# A minibinder for a Costars domain-containing protein

The surface this binder covers is mostly a stretch of loop, bordered by a few helical residues, on a Costars domain-containing protein from Sar. Every structure and binding outcome here is computed, and none is measured.

Target sequence: MQDKINDEIEELKKDIQRLGKKNTLGKFSVPFGQLFDDEKAQQYYEALVGTLKAAKKQGVVDFQGQILLKGQHDKIEIILNQE

Starting binder, 94 residues: MMTAREKVRRLIELSEEILRLAREIERRPDPRKRREYREKMDEFEEIMEELEDLAERSPGGPEGLREFMRWFRRNQGYITLEEVLERLRRFLLQ

Modelled complex:
Amino acid sequence: MQDKINDEIEELKKDIQRLGKKNTLGKFSVPFGQLFDDEKAQQYYEALVGTLKAAKKQGVVDFQGQILLKGQHDKIEIILNQE
Amino acid sequence: MMTAREKVRRLIELSEEILRLAREIERRPDPRKRREYREKMDEFEEIMEELEDLAERSPGGPEGLREFMRWFRRNQGYITLEEVLERLRRFLLQ
Repeated sequence: MQDKINDEIEELKKDIQRLGKKNTLGKFSVPFGQLFDDEKAQQYYEALVGTLKAAKKQGVVDFQGQILLKGQHDKIEIILNQE
Repeated sequence: MMTAREKVRRLIELSEEILRLAREIERRPDPRKRREYREKMDEFEEIMEELEDLAERSPGGPEGLREFMRWFRRNQGYITLEEVLERLRRFLLQ
């Protein structure tokens, strides 16, 4: 279980870099809806939002708020803090 | 402080206001409405977190609260605020 989540967090770094663009602070950033809708991400992550929350707790990513709902949060930026 | 049912009622009020604001902002962008939207969304999140804590420590709490919280956690990303509102309304009718 823990090894699976850590593997997903490492892959999340790659996916954010693949899908995202550098923001004004030089960090890769991708809208949540774009990450969630990505075909590879849909097949790879068992529960993407759970992985994102774990990654946020570890400081690997950042995003505003604690809840990610379809539609409402599609434009929330997922920022990669640790490559 | 607030009971679980009082928290659910507040979540319903917040959800309705948030959905109204979202539609208004989509039709016509407005910085003051975006700020109000964010403030209400922050309150929604705070109350949801409080409700989750209540569900975990209160085995004899309101019927269906744990089930609602499990559904909410497991389905984030897939569910809309409209769906959450519908589930909250059903919870209060029990």

The target's loop runs from Gln64 to His73, with hydrophobic Ile67, Leu68 and Leu69 in its middle. Its helices add Phe32, Phe36, Val49 and Lys53. The binder meets this surface with helices 2 to 4 and the loop spanning its residues 76 to 80. Each variant is built from and compared with the current lead, initially the starting binder. Mutations are always in the binder.

## E45D

Q: What would you expect if E45D were applied to the binder?

A: Expect weaker binding. Glu45, on helix 2, lies against the target's Gly65 and Ile67 and hydrogen-bonds to the backbone of Gln66. Aspartate keeps the charge but touches only Ile67, probably because it is one carbon too short to reach that backbone. Glu45 stays.

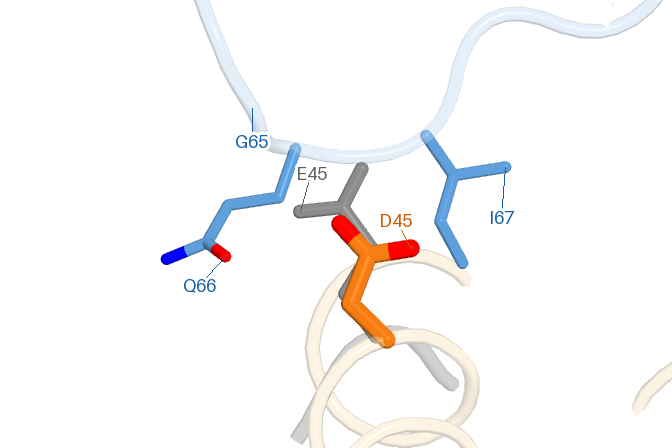
E45D beside the target's Gly65, Gln66 and Ile67, with the old side chain gray, the new one orange and target residues blue. The close-ups each come from a single predicted structure, whose polar contacts are dashed; the text follows the consensus of the predictions, so the two can differ.

## F72I

Q: Briefly: F72I and binding?

A: It is predicted to impair it greatly. Phe72, on helix 3, spans the target's Ile67 and Leu69, whereas isoleucine reaches only Ile67. Elsewhere, binder Phe44 leaves Ile67, and Glu45 gives up Gly65 and its Gln66 hydrogen bond. New contacts, from binder Glu45 to His73, Glu49 to Gln66 and Val84 to Leu69, do not compensate. The broad ring seems to help seat the whole interface, and we keep it.

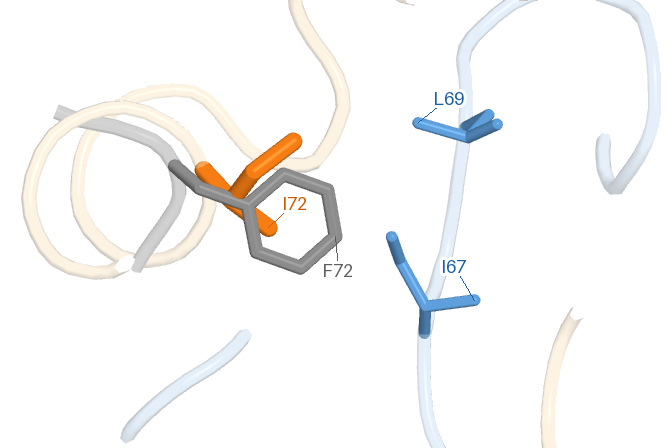
F72I with the target's Ile67 and Leu69.

## Q76Y, I79E and L81D

Q: In the computational model, do Q76Y, I79E and L81D tighten or loosen the complex?

A: They loosen the modelled complex severely, leaving no reliable placement for the binder. In the lead, loop residue Gln76 touches the target's Val49 and Ile67 and hydrogen-bonds to the Leu68 backbone. Binder Ile79, in the same loop, and Leu81, on helix 4, both cover target Leu69. Two carboxylates would be costly to bury there, but we cannot separate their effect from the tyrosine's. All three are dropped.

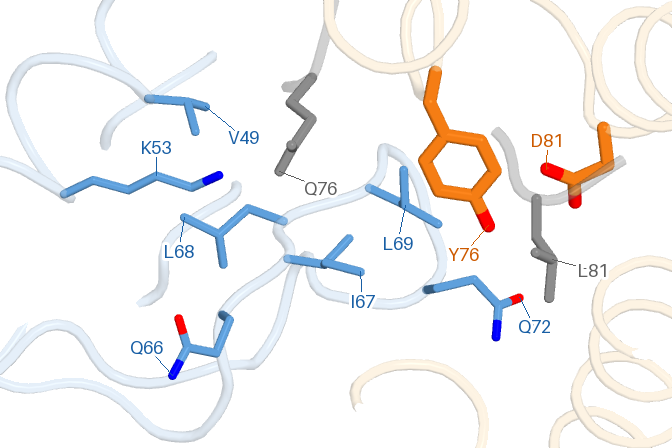
Q76Y and L81D laid onto the earlier design's pose, near target residues including Val49, Ile67, Leu69 and Gln72.

## F72Y

Q: If F72Y were made, would you call the result a stronger or weaker binder?

A: Much weaker, by prediction, and its position on the target becomes uncertain. Tyrosine adds just a hydroxyl to the ring that rests on the target's Ile67 and Leu69. That polar group may find neither room nor a partner there. Together with F72I, this suggests a need for a broad, fully nonpolar side chain. Phe72 remains.

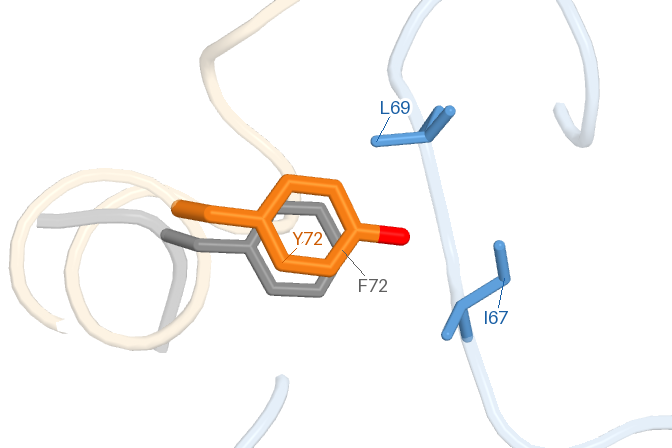
F72Y with the target's Ile67 and Leu69.

## E45N

Q: What happens to binding if we go with E45N?

A: Predicted binding gets far weaker, with no trustworthy docked arrangement. Asparagine is as short as aspartate and also lacks the charge. Losing both may explain why it cannot replace Glu45 at the backbone of target Gln66. The lead is unchanged.

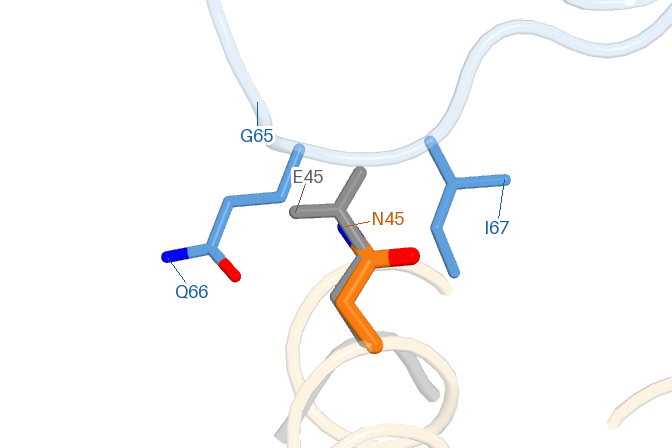
E45N with the target's Gly65, Gln66 and Ile67.

## E45M

Q: What would you expect from E45M?

A: Expect much weaker binding; again the model cannot place the binder with confidence. Methionine has the length and could suit target Ile67, but it is a poor hydrogen-bond partner for the Gln66 backbone. Glutamate apparently supplies both reach and the right tip, so it stays.

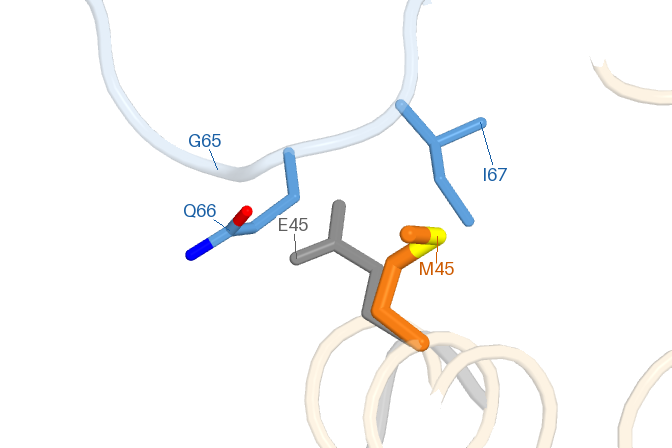
E45M laid onto the earlier design's pose, beside the target's Gly65, Gln66 and Ile67.

## M48K

Q: Briefly: M48K and binding?

A: It impairs predicted binding. Met48, on helix 2, rests against the target's Ile67. Lysine loses this contact and brings a positive charge close to target Lys53. Lost packing and repulsion probably both contribute, and we retain methionine.

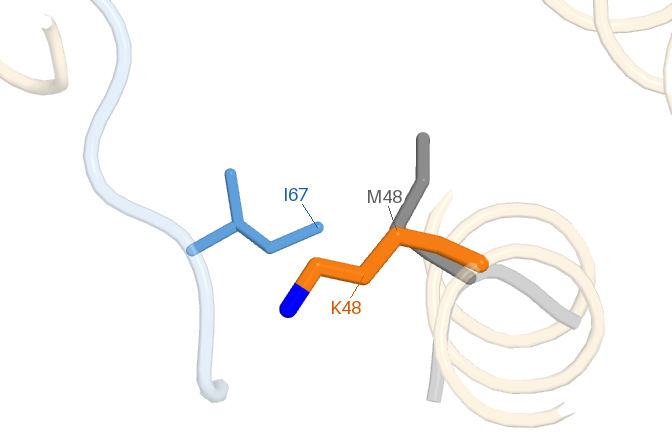
M48K with the target's Ile67.

## G77A

Q: Does G77A tighten or loosen the modelled complex?

A: It loosens it greatly. Gly77, in the binder's loop, makes a backbone-to-backbone hydrogen bond with target Leu68. Alanine keeps that bond and adds contact with the target's Phe32 and Phe36, so the contacts alone do not explain the loss. The methyl may crowd those rings, or the loop may need a backbone shape that only glycine adopts easily. Gly77 stays.

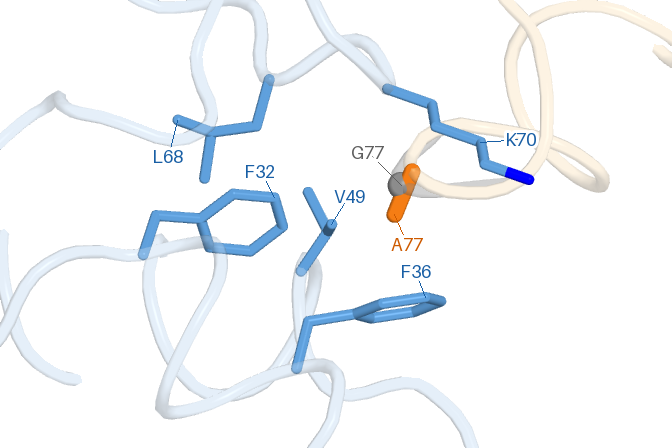
G77A among the target's Phe32, Phe36, Val49, Leu68 and Lys70.

## Y78A

Q: Would you call the Y78A variant a stronger or weaker binder?

A: Stronger, the model predicts. Tyr78, the next loop residue, leans on the target's Phe36, and alanine still touches it. No new contact accounts for the gain, though a small side chain may let the loop settle more easily. Y78A enters the current lead.

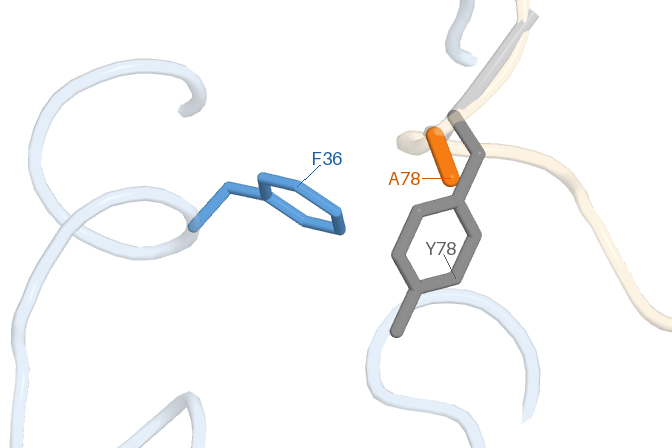
Y78A with the target's Phe36.

## M41Q, Q76R and G77M

Q: What happens if we go with M41Q, Q76R and G77M?

A: Predicted binding falls sharply, and no dependable pose emerges. Met41, on helix 2, only grazes the target's His73, while Gln76 and Gly77 hold the Leu68 backbone. Arginine could repel target Lys53, and methionine adds bulk where even alanine fared badly. Either is plausible, but no mutation is isolated here. We carry none forward.

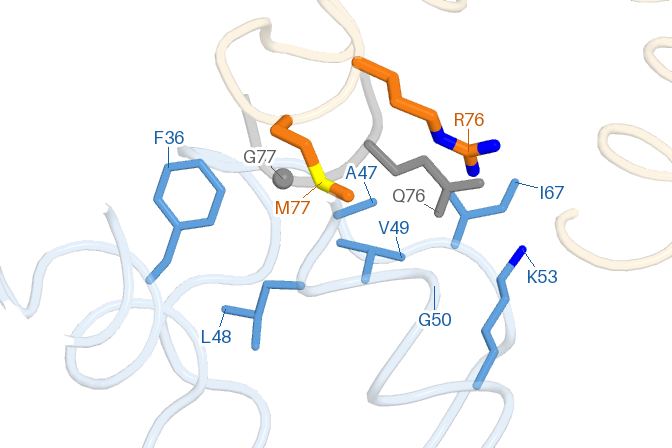
G77M and Q76R near target residues including Phe36, Val49, Lys53 and Ile67.

## M41F

Q: What would you expect if M41F were applied?

A: Expect stronger binding. Where methionine merely brushes the target's His73, phenylalanine lies against both Gln72 and His73. Its flat, rigid ring probably fills space left open at this end of the site. The current lead now carries Y78A and M41F.

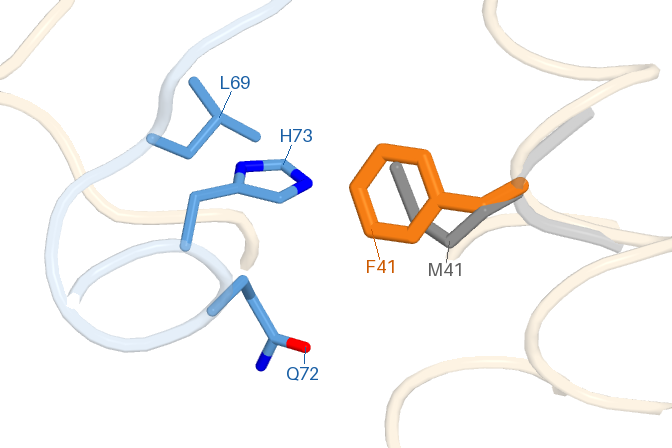
M41F with the target's Leu69, Gln72 and His73.

## L19F, E45F and E49L

Q: Briefly: L19F, E45F and E49L together, and binding?

A: They are predicted to impair it badly. Binder position 19, on helix 1, skims target Gln72 with either side chain, and Leu49, on helix 2, loses glutamate's faint contact with Gln66. Phe45 still touches the target's Gln66 and Ile67 but cannot make Glu45's hydrogen bonds, which in this lead reach the backbone of both. Binder Met48 and Gln76 also leave Ile67, while Phe41 gains Leu69. The other mutations at 45 make E45F a suspect, without proving it responsible. The lead stands.

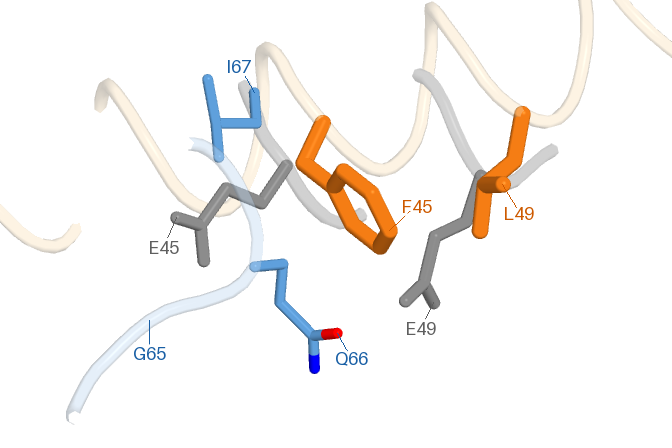
E45F and E49L with the target's Gly65, Gln66 and Ile67.

## P29A

Q: In the model, does P29A tighten or loosen the complex?

A: Neither; the computed outcome is about the same. Position 29 sits in a binder loop and makes no lasting contact with the target as proline or alanine, so there is presumably little to gain or lose. We keep Pro29.

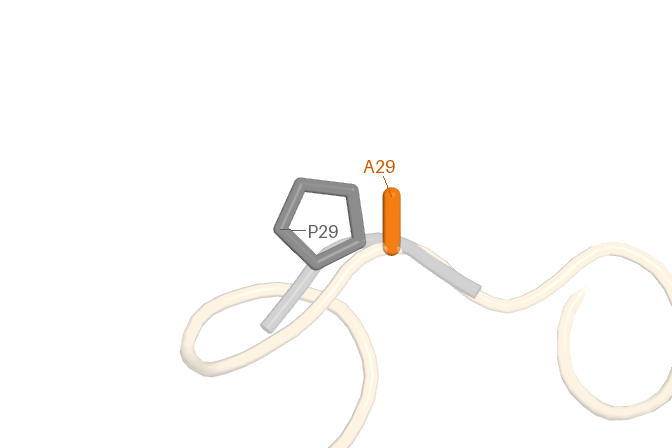
P29A, with no target residue close enough to be drawn.

## E49Y, Q76M and A78V

Q: With E49Y, Q76M and A78V, would you call the binder stronger or weaker?

A: Far weaker in the prediction. Binder Tyr49 gains packing and a hydrogen bond with target Gln66, Val78 sits more firmly on Phe36, and Phe41 picks up Leu69. Met76 touches the target's Val49, Ile67 and Leu68, but loses glutamine's hydrogen bond to the Leu68 backbone. That loss, or renewed bulk at 78, may outweigh the added contacts, though we cannot tell which. The set is dropped.

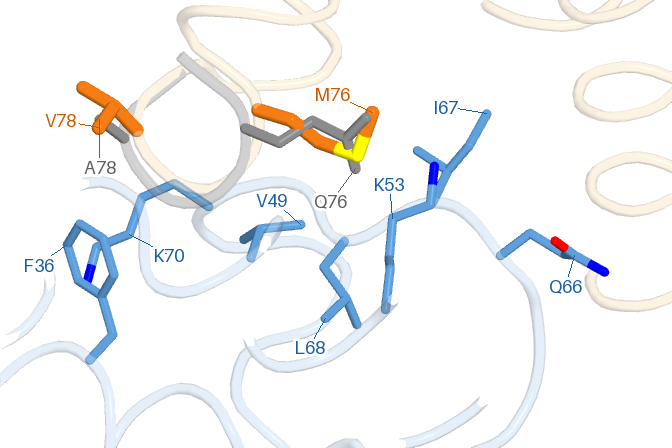
Q76M and A78V near target residues including Phe36, Val49, Ile67 and Leu68.

## A22S, E56D and Q76E

Q: What happens to binding if we go with A22S, E56D and Q76E?

A: It is predicted to improve. Binder position 22, on helix 1, only brushes target Gln72 before and after, and position 56, on helix 2, stays out of steady contact. Glu76 preserves glutamine's packing against the target's Val49 and Ile67 and its hydrogen bond to Leu68, and adds a salt bridge with Lys53. That charge pairing is the likeliest explanation, although Q76E is never tried alone. All three join the current lead.

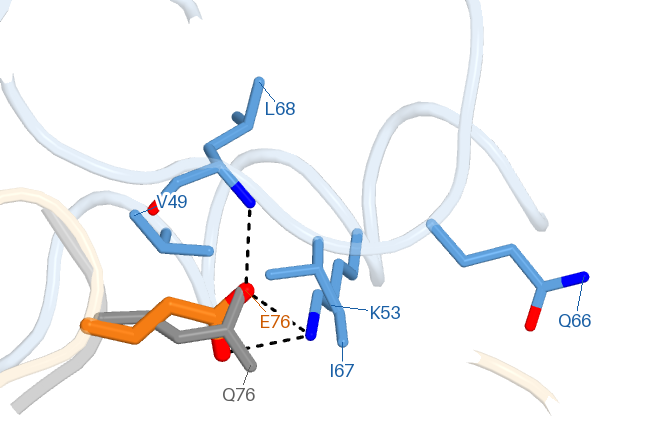
Q76E with the target's Val49, Lys53, Gln66, Ile67 and Leu68.

## I79D, T80Y and L81Y

Q: What would you expect from I79D, T80Y and L81Y?

A: Expect much weaker binding, with no convincing docking position. In the lead, Ile79 hydrogen-bonds backbone to backbone with target Lys70, Thr80 rests against that lysine, and Leu81 covers Leu69 and Gln72. A new charge and two large rings may disrupt this close fit, but their individual effects are unknown. None is kept.

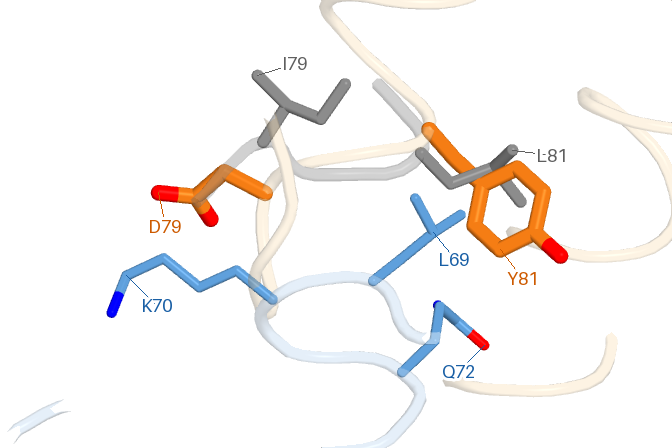
I79D and L81Y laid onto the earlier design's pose, beside the target's Leu69, Lys70 and Gln72.

## E46R

Q: Briefly: E46R and binding?

A: Essentially no predicted effect. Position 46 neighbors Glu45 on helix 2, yet neither glutamate nor arginine there engages the target steadily, which probably explains why the charge reversal is tolerated. The lead keeps Glu46.

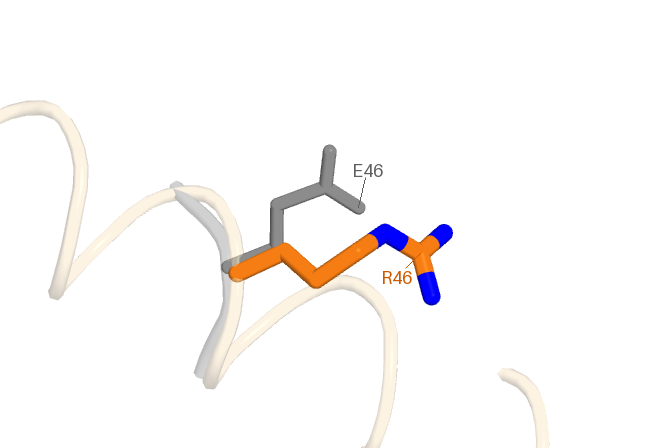
E46R, with no target residue near enough to be shown.

## The final design

The best design carries A22S, M41F, E56D, Q76E and Y78A. It is predicted to bind far better than the starting binder, and its interface is modelled with confidence.

Final sequence: MMTAREKVRRLIELSEEILRLSREIERRPDPRKRREYREKFDEFEEIMEELEDLADRSPGGPEGLREFMRWFRRNEGAITLEEVLERLRRFLLQ

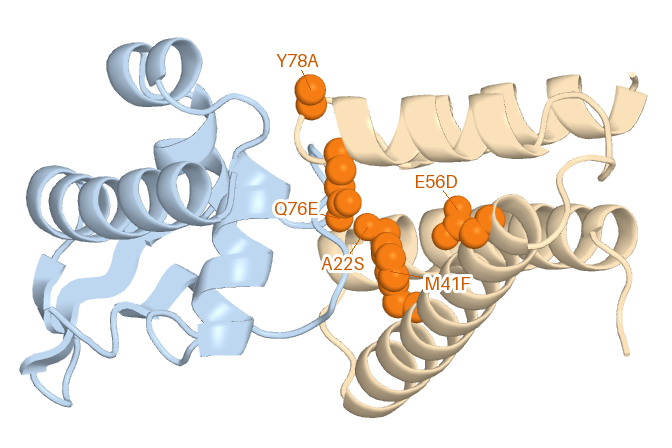
The whole final complex, with the target pale blue, the binder pale orange and side chains that differ from the start as orange spheres.

## What this target wants from a binder

The predictions favor nonpolar cover for the target's Ile67 and Leu69, supplied by binder Phe44, Met48, Phe72 and Leu81. At 72, phenylalanine is strongly preferred to isoleucine or tyrosine. They also favor phenylalanine at 41, against target Gln72 and His73, where binder Tyr37 adds a hydrogen bond to Gln72.

The target's loop backbone offers the polar anchors. Glutamate at binder position 45 reaches Gln66 and Ile67, while binder Gly77 and Ile79 pair their backbones with Leu68 and Lys70. The predictions favor glycine at 77 and alanine over tyrosine at 78. With less certainty, they favor glutamate at 76, where it can meet both the Leu68 backbone and Lys53.

They disfavor shortening Glu45 or removing its carboxylate, adding bulk at 77, and placing lysine at 48 near target Lys53. Charged or bulky replacements across 79 to 81 also fare poorly, though only in combination. Extra contacts alone are no guarantee of better predicted binding: the favored side chains add to the interface while preserving its backbone hydrogen bonds and close fit.